Designing a Minibinder Against a Bacterial SH3 Domain-Containing Protein

The target was an SH3 domain-containing protein from Gammaproteobacteria bacterium SG8_31, and the sequence used may represent just one domain of it.

Target sequence: MEKRVIVERPHRSNYPEPVRFRRGDAVRLGDSDPDFPGWIRATDHEGRTGWAPKALLHLHGTQEAVAAADYDGTELNVSPGEQLTVRRELAGWYWACNEQGDFGWVPVDATRPVRE

Starting minibinder, 71 residues: SEKRRIARELLEEAEEIKREFVSEMTTDEAFRVLDLISELRDRLRFGERISDEEFESFLSRAEEIKERWFR

This is the structural model for those sequences.
């Protein structure tokens, strides 16, 4: 039922204030990269900047968007051996929960599936 | 300024490393390079002063990337 993974490589966020927005918020767009086409730099109305999934934005040209859904850009700090419960997978990242109840994005390739 | 000149050099180096090696990077490695590139571009485009703290961060992050990938 729930997908569980084990962390194989550490991941640490460098973002003390990850980008966050709610559905309907105005969002300013920044860089995109063709190697990661599902993601775009976004700046929320409080000035926080980070990568956001394009699927959660209604793009109005190249510089502006309106949030189509809530988004939390928090990355989960993880160490090898931790087990995570996967809630979503998007463009090479999991939105996952650790055993302490914290949620955040973790790279898929830093994990492996839990087998039986 | 000297910080801005160095920041342009760091940006060019980071862009080259991404161009050459992105297909060999893990997701974490790739996004660390992308973050550095985007932050450097922002500081260089808007003409704002780069603080000592930001500059040290750029230098440290660029050095790590270069040690991993550059030659």
């Amino acid at each position: 039922m729930e997908k569980r993974v084990i962390v194989e490589r550490p991941h640490r966020s460098n973002y003390p204030e990850p980008v966050r927005f709610r559905r309907g918020d105005a969002v300013r767009l920044g860089d995109s990269d063709p190697d990661f086409p599902g993601w775009i730099r976004a700046t929320d109305h409080e000035g926080r900047t980070g990568w956001a999934p394009k699927a959660l934005l209604h793009l109005h040209g190249t510089q502006e968007a309106v949030a189509a859904a809530d988004y939390d850009g928090t990355e989960l700090n993880v160490s090898p051996g931790e087990q995570l419960t996967v809630r979503r997978e998007l463009a090479g990242w999991y939105w996952a929960c650790n055993e302490q109840g914290d949620f955040g994005w973790v790279p898929v390739d830093a994990t492996r599936p839990v087998r039986e | 300024s000297e910080k801005r000149r160095i920041a342009r050099e760091l940006l060019e180096e980071a862009e080259e490393i991404k161009r050459e090696f992105v297909s060999e990077m893990t997701t974490d490695e790739a996004f660390r390079v992308l973050d550095l590139i985007s932050e450097l571009r922002d500081r260089l485009r808007f003409g704002e002063r780069i603080s000592d703290e930001e500059f040290e961060s750029f230098l440290s992050r660029a050095e790590e990337i270069k040690e991993r990938w550059f030659r």

The site on the target combined an aromatic patch, including Tyr15, Phe36, Trp51 and Trp93, with the acids Asp31, Asp33, Asp35, Glu75 and Asp109 and the basic Arg41. The binder met it mainly through its second helix. Everything said here about binding comes from computed structures and outcomes, with nothing measured. In each round a script mutated the best design so far, called the parent, and the variant was compared with it. All mutations were in the binder.

1. The opening round changed Asp28 to Ser, Leu34 to Gln and Arg41 to His, and predicted binding was greatly reduced. In the parent, these residues had respectively hydrogen-bonded to target His11, rested against target Asp33, Phe36 and Trp51, and formed a salt bridge with target Asp31. The variant could not be placed reliably, and the loss could not be assigned to any one mutation.

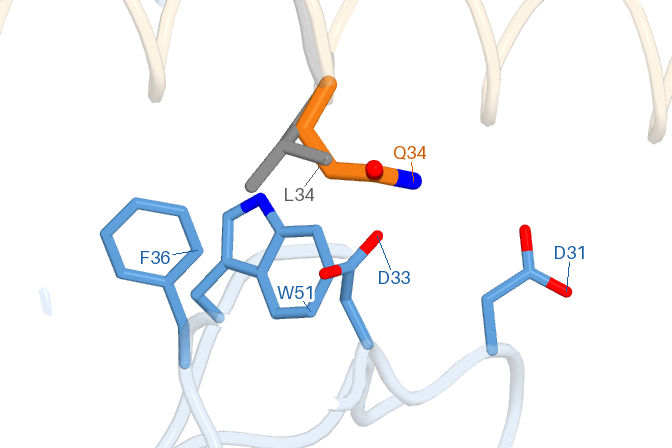
Leu34 to Gln, laid onto the parent's pose near target Asp31, Asp33, Phe36 and Trp51, with the old side chain gray, the new one orange and target residues blue. Dashes in these pictures mark polar contacts in a single prediction; the discussion ignores those that don't recur across predictions.

2. Ala30 to Asp was strongly disfavored by the calculation. The alanine had lain against target Phe36, and with aspartate no dependable complex emerged. A carboxylate was probably a poor neighbor for an aromatic ring in an already acidic loop. The starting design remained the parent.

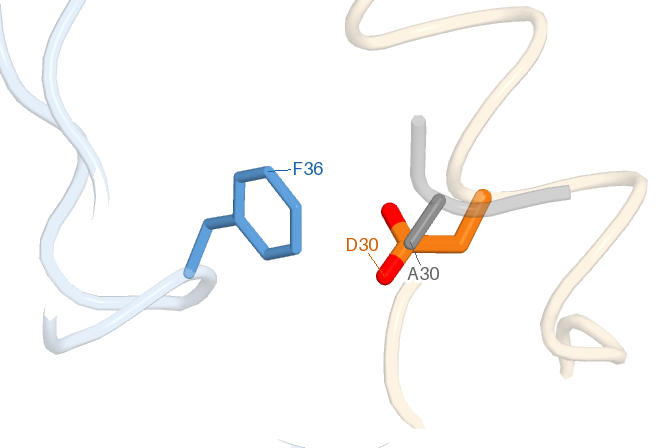
Ala30 to Asp beside target Phe36.

3. With Glu39 to Asp, computed binding went up. The glutamate had only grazed target Arg41, whereas the aspartate formed a salt bridge with it, and binder Asp42 gained one too. The charge was the same, so the shorter side chain presumably held it in a better place. This variant became the parent.

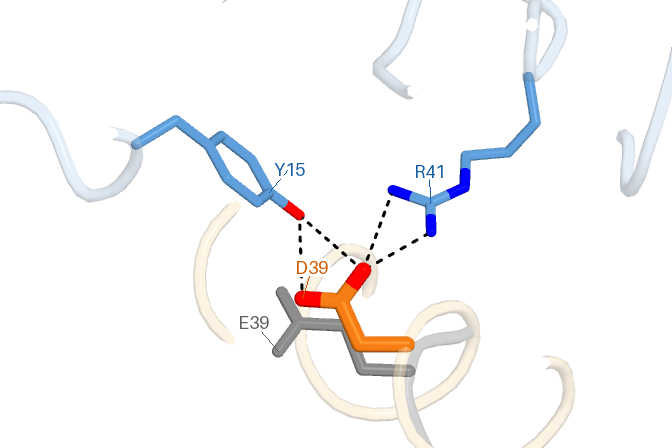
Glu39 to Asp with target Tyr15 and Arg41.

4. Ala30 to Thr, Phe31 to Tyr and Asp42 to Glu together improved predicted binding. Tyr31 kept the phenylalanine's contacts with target Phe36, Trp51 and Trp93, gave up Trp39, reached His11 and Asn14, and hydrogen-bonded to Glu75. Thr30 left target Phe36 and only brushed target Asp35, while Glu42 preserved the bridge to target Arg41. The new hydroxyl was an attractive explanation, though it was not tested alone. All three mutations were carried forward.

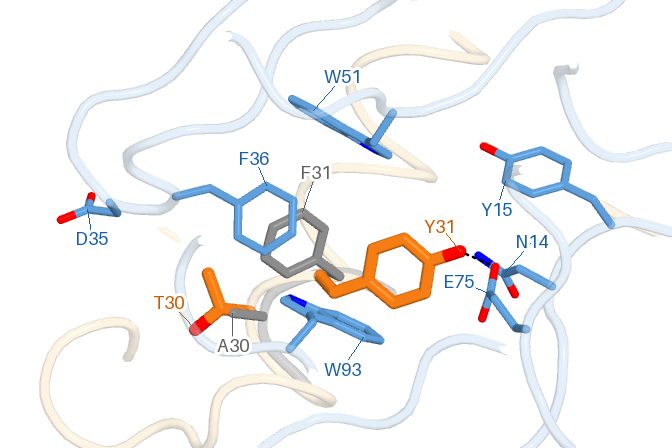
Phe31 to Tyr and Ala30 to Thr among target Asn14, Tyr15, Asp35, Phe36, Trp51, Glu75 and Trp93.

5. The next round combined Thr27 to Met, Asp28 to Ser and Phe46 to Arg, and the calculation favored it. Met27 lay against target Phe36 instead of Trp93 and Pro107, keeping the backbone hydrogen bond to Asp109. Ser28 gave up the aspartate's bond to target His11, settled against Pro107, and bonded to Asp109 through both backbone and side chain. Position 46 made no lasting contact either way. Elsewhere, binder Asp39 gained a hydrogen bond to target Tyr15, while a few other polar contacts disappeared. Removing an acid near target Asp109 may have helped, but the credit belonged to the set, which became the new parent.

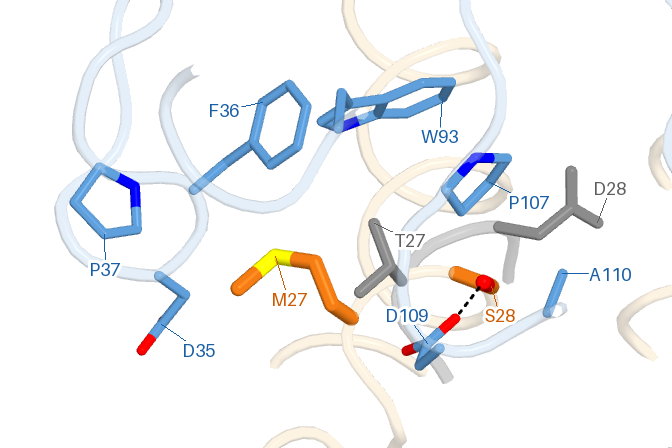
Thr27 to Met and Asp28 to Ser near target Phe36, Trp93, Pro107 and Asp109.

6. Ser28 to Thr, Tyr31 to Phe and Arg45 to Tyr sent computed binding sharply down. Thr28 lost the serine's hydrogen bonds to target Asp109. Phe31 kept the aromatic contacts but had no hydroxyl for target Glu75, and Tyr45 lost the arginine's faint touch on target Asp31. Either loss of hydrogen bonding could have been responsible, and the parent was kept.

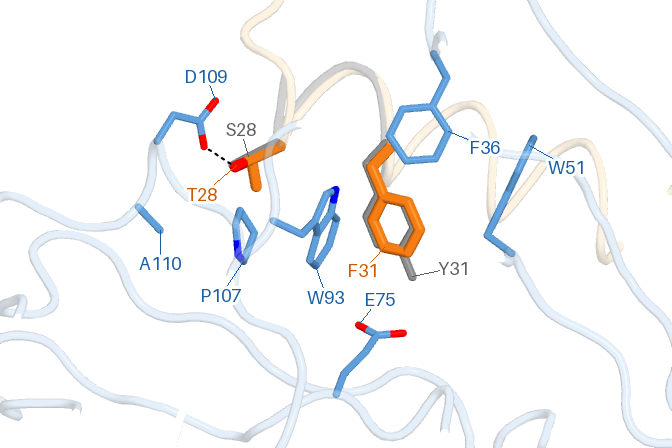
Tyr31 to Phe and Ser28 to Thr near target Phe36, Trp51, Glu75, Trp93, Pro107 and Asp109.

7. Ser38 to Ala left predicted binding essentially unchanged. Alanine sat against target Arg41 as serine had, suggesting that the hydroxyl contributed little. Binder Arg32 also lost its hydrogen bond to target His11, at no evident cost. The parent kept its serine.

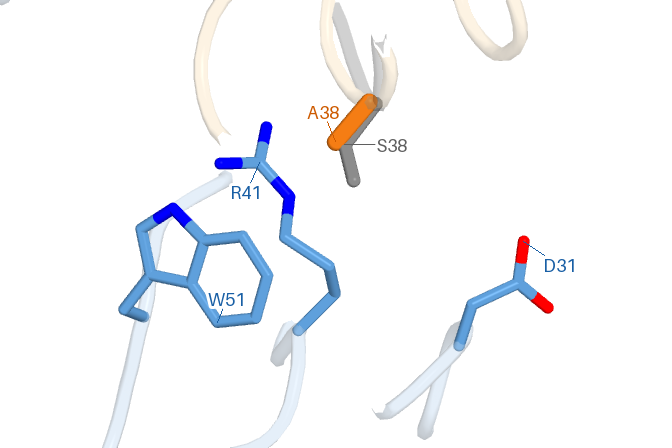
Ser38 to Ala with target Asp31, Arg41 and Trp51.

8. When Glu42 was changed to Lys, predicted binding fell steeply. The salt bridge to target Arg41 gave way to glancing contacts with Thr43 and Thr49, and farther along the helix, binder Ser28 lost its bonds to target Asp109. A positive charge facing the arginine probably repelled it and unsettled the whole helix. The mutation was dropped.

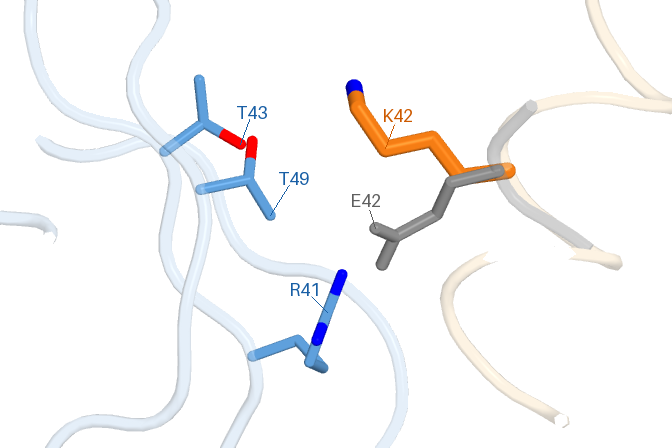
Glu42 to Lys near target Arg41, Thr43 and Thr49.

9. Arg45 to Glu, another charge reversal, made no real difference to computed binding. The arginine had scarcely reached target Asp31, and the glutamate made no stable contact. Charge seemed to matter little this far toward the edge of the interface, and the parent stayed as it was.

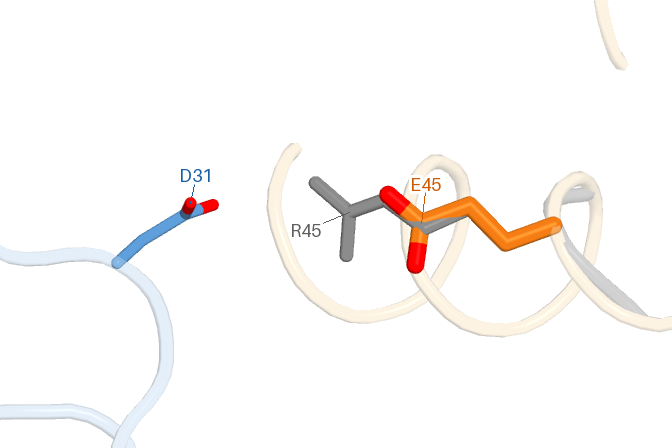
Arg45 to Glu near target Asp31.

10. Leu34 to Gln, now on its own, was heavily disfavored by the calculation. Leucine had nestled against target Asp33, Phe36 and Trp51, and the variant had no trustworthy binding position. A polar amide was likely costly to bury against those rings. The mutation was discarded, and it might have been enough to explain round 1.

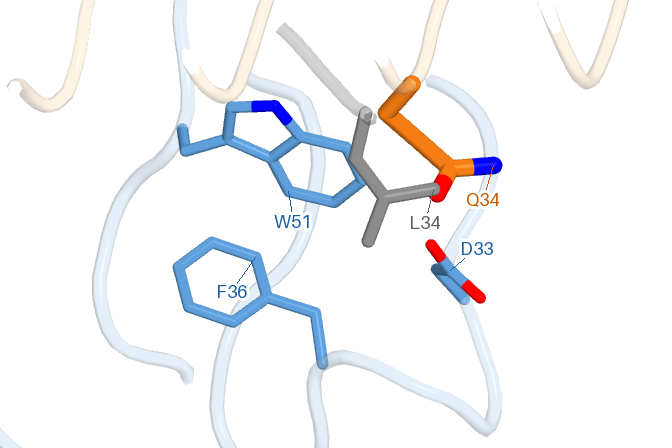
Leu34 to Gln against target Asp33, Phe36 and Trp51.

11. Ser28 to Leu, Arg41 to Tyr and Glu42 to Gln greatly reduced predicted binding. The mutations removed the hydroxyl that bonded to target Asp109 and the charges that paired with target Asp31 and Arg41. With no reliable model of the complex, their separate costs could not be judged, and none was kept.

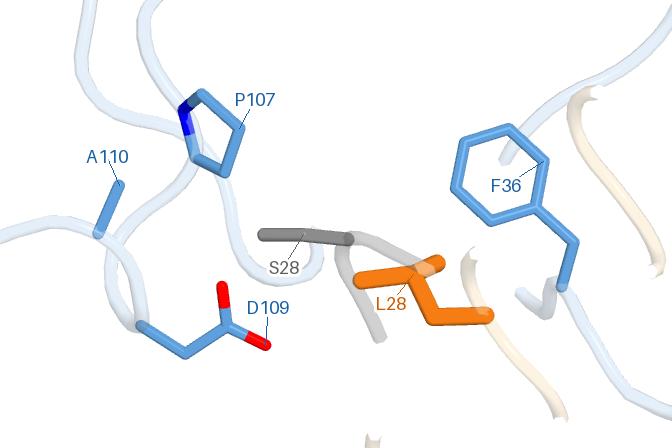
Ser28 to Leu, laid onto the parent's pose near target Phe36, Pro107, Asp109 and Ala110.

12. For Glu42 to Asn, computed binding went down. The asparagine made no salt bridge with target Arg41 and only skimmed Thr49, while binder Arg32 lost its bonds to target His11 and Arg12. The penalty was milder than with lysine, as would be expected if losing an attraction cost less than replacing it with a repulsion. Glu42 stayed.

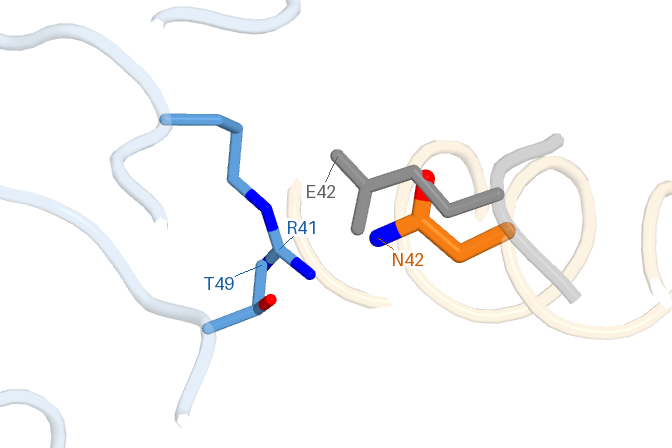
Glu42 to Asn with target Arg41 and Thr49.

13. The calculation strongly disfavored Ser28 to Ile, Asp35 to Phe and Asp39 to Glu. In the parent, binder Asp35 had hydrogen-bonded to target Tyr15 and Trp51 and formed a salt bridge with Arg41, none of which phenylalanine could do. The other mutations removed the hydroxyl facing target Asp109 and undid round 3. The variant found no credible placement, so the blame could not be divided, and it was set aside.

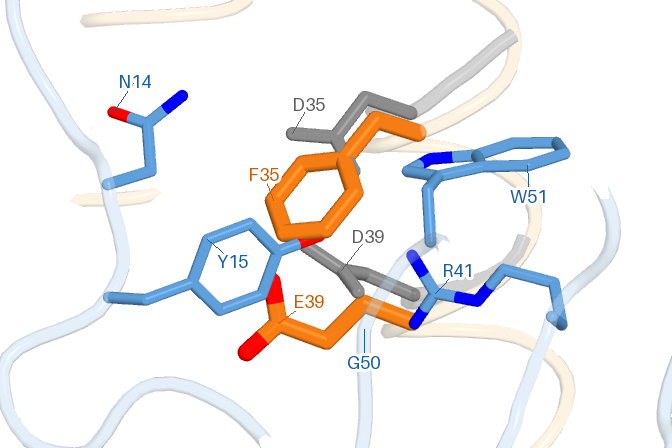
Asp35 to Phe and Asp39 to Glu, laid onto the parent's pose near target Asn14, Tyr15, Arg41 and Trp51.

14. Arg41 to His alone caused a large drop in predicted binding. The binder's arginine had formed a salt bridge with target Asp31, and without it the binding position became uncertain. Histidine, shorter and mostly uncharged at neutral pH, presumably could not replace that pairing. This offered a second possible cause for round 1, and the arginine was retained.

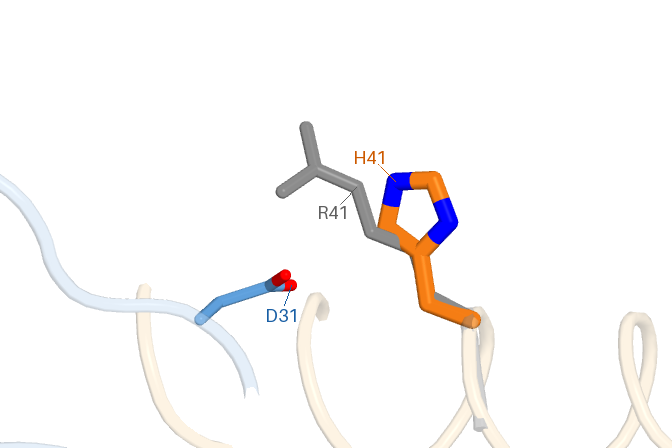
Arg41 to His, laid onto the parent's pose beside target Asp31.

15. With Arg41 to Asn, Glu42 to Ile and Arg61 to Gln, computed binding was far lower. Asn41 made no lasting contact, and Ile42 only brushed target Arg41 and Thr49, so the salt bridges at both positions were gone. Gln61 lay against target Asn14 as the arginine had. The lost bridges were the likely cause, in line with the single mutations at 41 and 42. The parent stood.

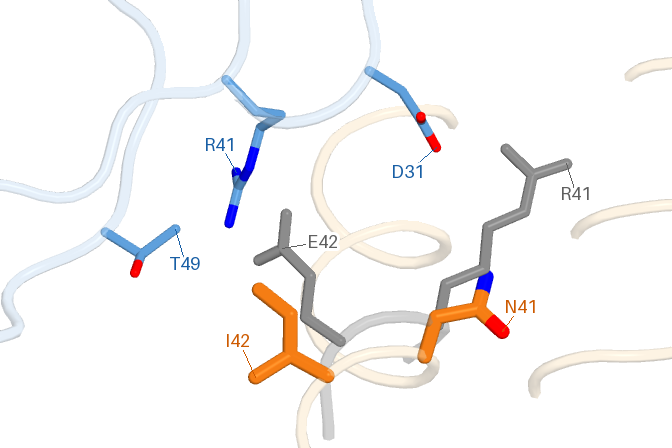
Glu42 to Ile and Arg41 to Asn near target Asp31, Arg41 and Thr49.

16. After Ser38 to Gln, predicted binding was about the same. The longer side chain kept the contact with target Arg41 and also reached Trp51, without apparent benefit. Along with the alanine result, this suggested a fairly tolerant position. The mutation was not adopted.

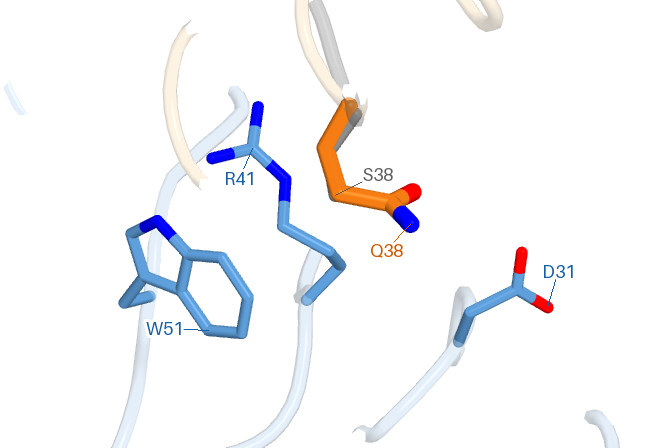
Ser38 to Gln with target Asp31, Arg41 and Trp51.

17. Leu34 to Tyr, Ser38 to Leu and Arg61 to Thr were together strongly disfavored by the calculation. The model gave no clear arrangement for the complex. Tyrosine may have been too large for the leucine's place against target Phe36 and Trp51, but changes to the contacts at target Arg41 and Asn14 could also have contributed. The parent was again kept.

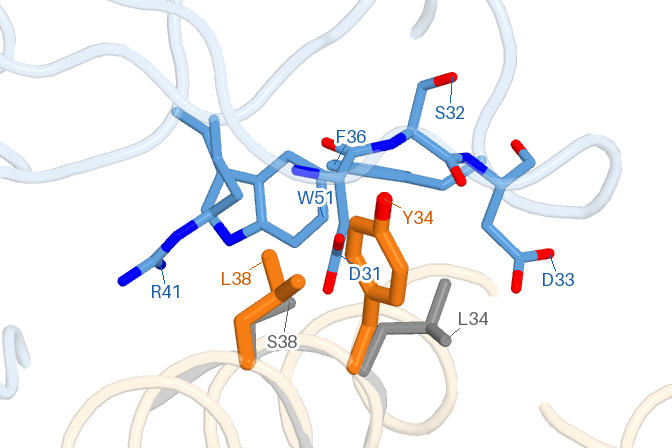
Leu34 to Tyr and Ser38 to Leu, laid onto the parent's pose near target Asp33, Phe36, Arg41 and Trp51.

18. Arg32 to Phe left computed binding roughly where it was. The arginine had hydrogen-bonded to target His11 and the backbone of Arg12, whereas phenylalanine merely grazed Asn14. The contacts did not explain why this cost so little, although exposed hydrogen bonds often gain little over bonds to water. Arg32 remained in the parent.

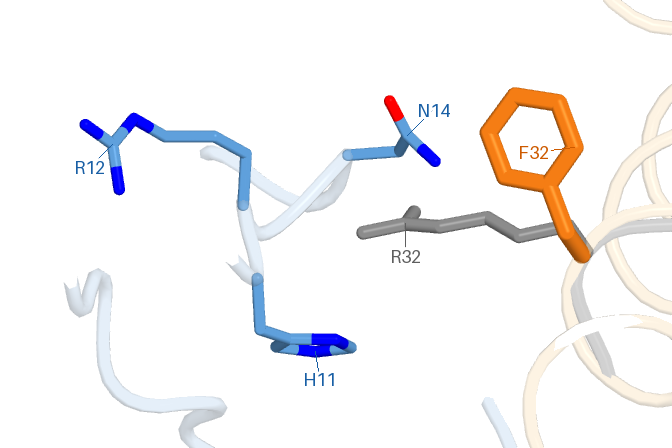
Arg32 to Phe near target His11, Arg12 and Asn14.

19. Thr30 to Ala, Tyr31 to Phe and Arg45 to Glu reduced predicted binding by a wide margin. Ala30 returned from target Asp35 to Phe36, while Phe31 regained Trp39 but lost Trp93 and the hydrogen bond to Glu75. Binder Met27 and Ser28 also lost their bonds to target Asp109. Glu45 again made no stable contact and had been harmless alone, which pointed to the reversions at 30 and 31. Round 6 had shared Tyr31 to Phe, strengthening the case for the hydroxyl without proving it. The variant was not kept.

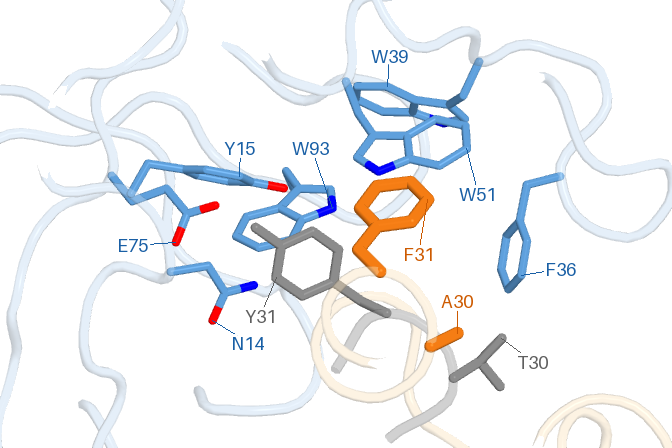
Tyr31 to Phe and Thr30 to Ala near target Phe36, Trp39, Trp51, Glu75 and Trp93.

The best design overall was the one from round 5, carrying Thr27 to Met, Asp28 to Ser, Ala30 to Thr, Phe31 to Tyr, Glu39 to Asp, Asp42 to Glu and Phe46 to Arg. Its predicted binding was greatly improved over the start, and its interface was modelled with confidence.

Final sequence: SEKRRIARELLEEAEEIKREFVSEMTMSETYRVLDLISDLRERLRRGERISDEEFESFLSRAEEIKERWFR

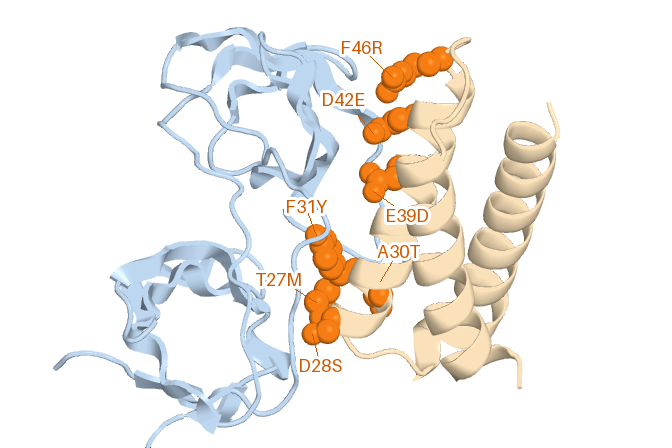
The whole final complex, with the target pale blue, the binder pale orange and the side chains that differ from the start as orange spheres.

For this target, the predictions favored a helix with a hydrophobic center and well-placed polar groups around it. At the center, they favored binder Leu34 against target Phe36 and Trp51, and Tyr31 on the aromatic patch with its hydroxyl reaching target Glu75. At one end, they favored Met27 against target Phe36 and a small Ser28 bonding to target Asp109, although the evidence for 27, 28 and 31 came only from combined mutations. Toward the other end, they favored acids around target Arg41, namely binder Asp35, the short Asp39 and Glu42, along with binder Arg41 paired to target Asp31. Binder positions 32, 38 and 45 tolerated the single substitutions tried. The changes to avoid, by these predictions, were an acid at 30, a polar amide at 34, loss of the positive charge at 41, and a neutral or especially a positive residue at 42, with more tentative warnings against larger side chains at 28 and loss of the hydroxyl at 31.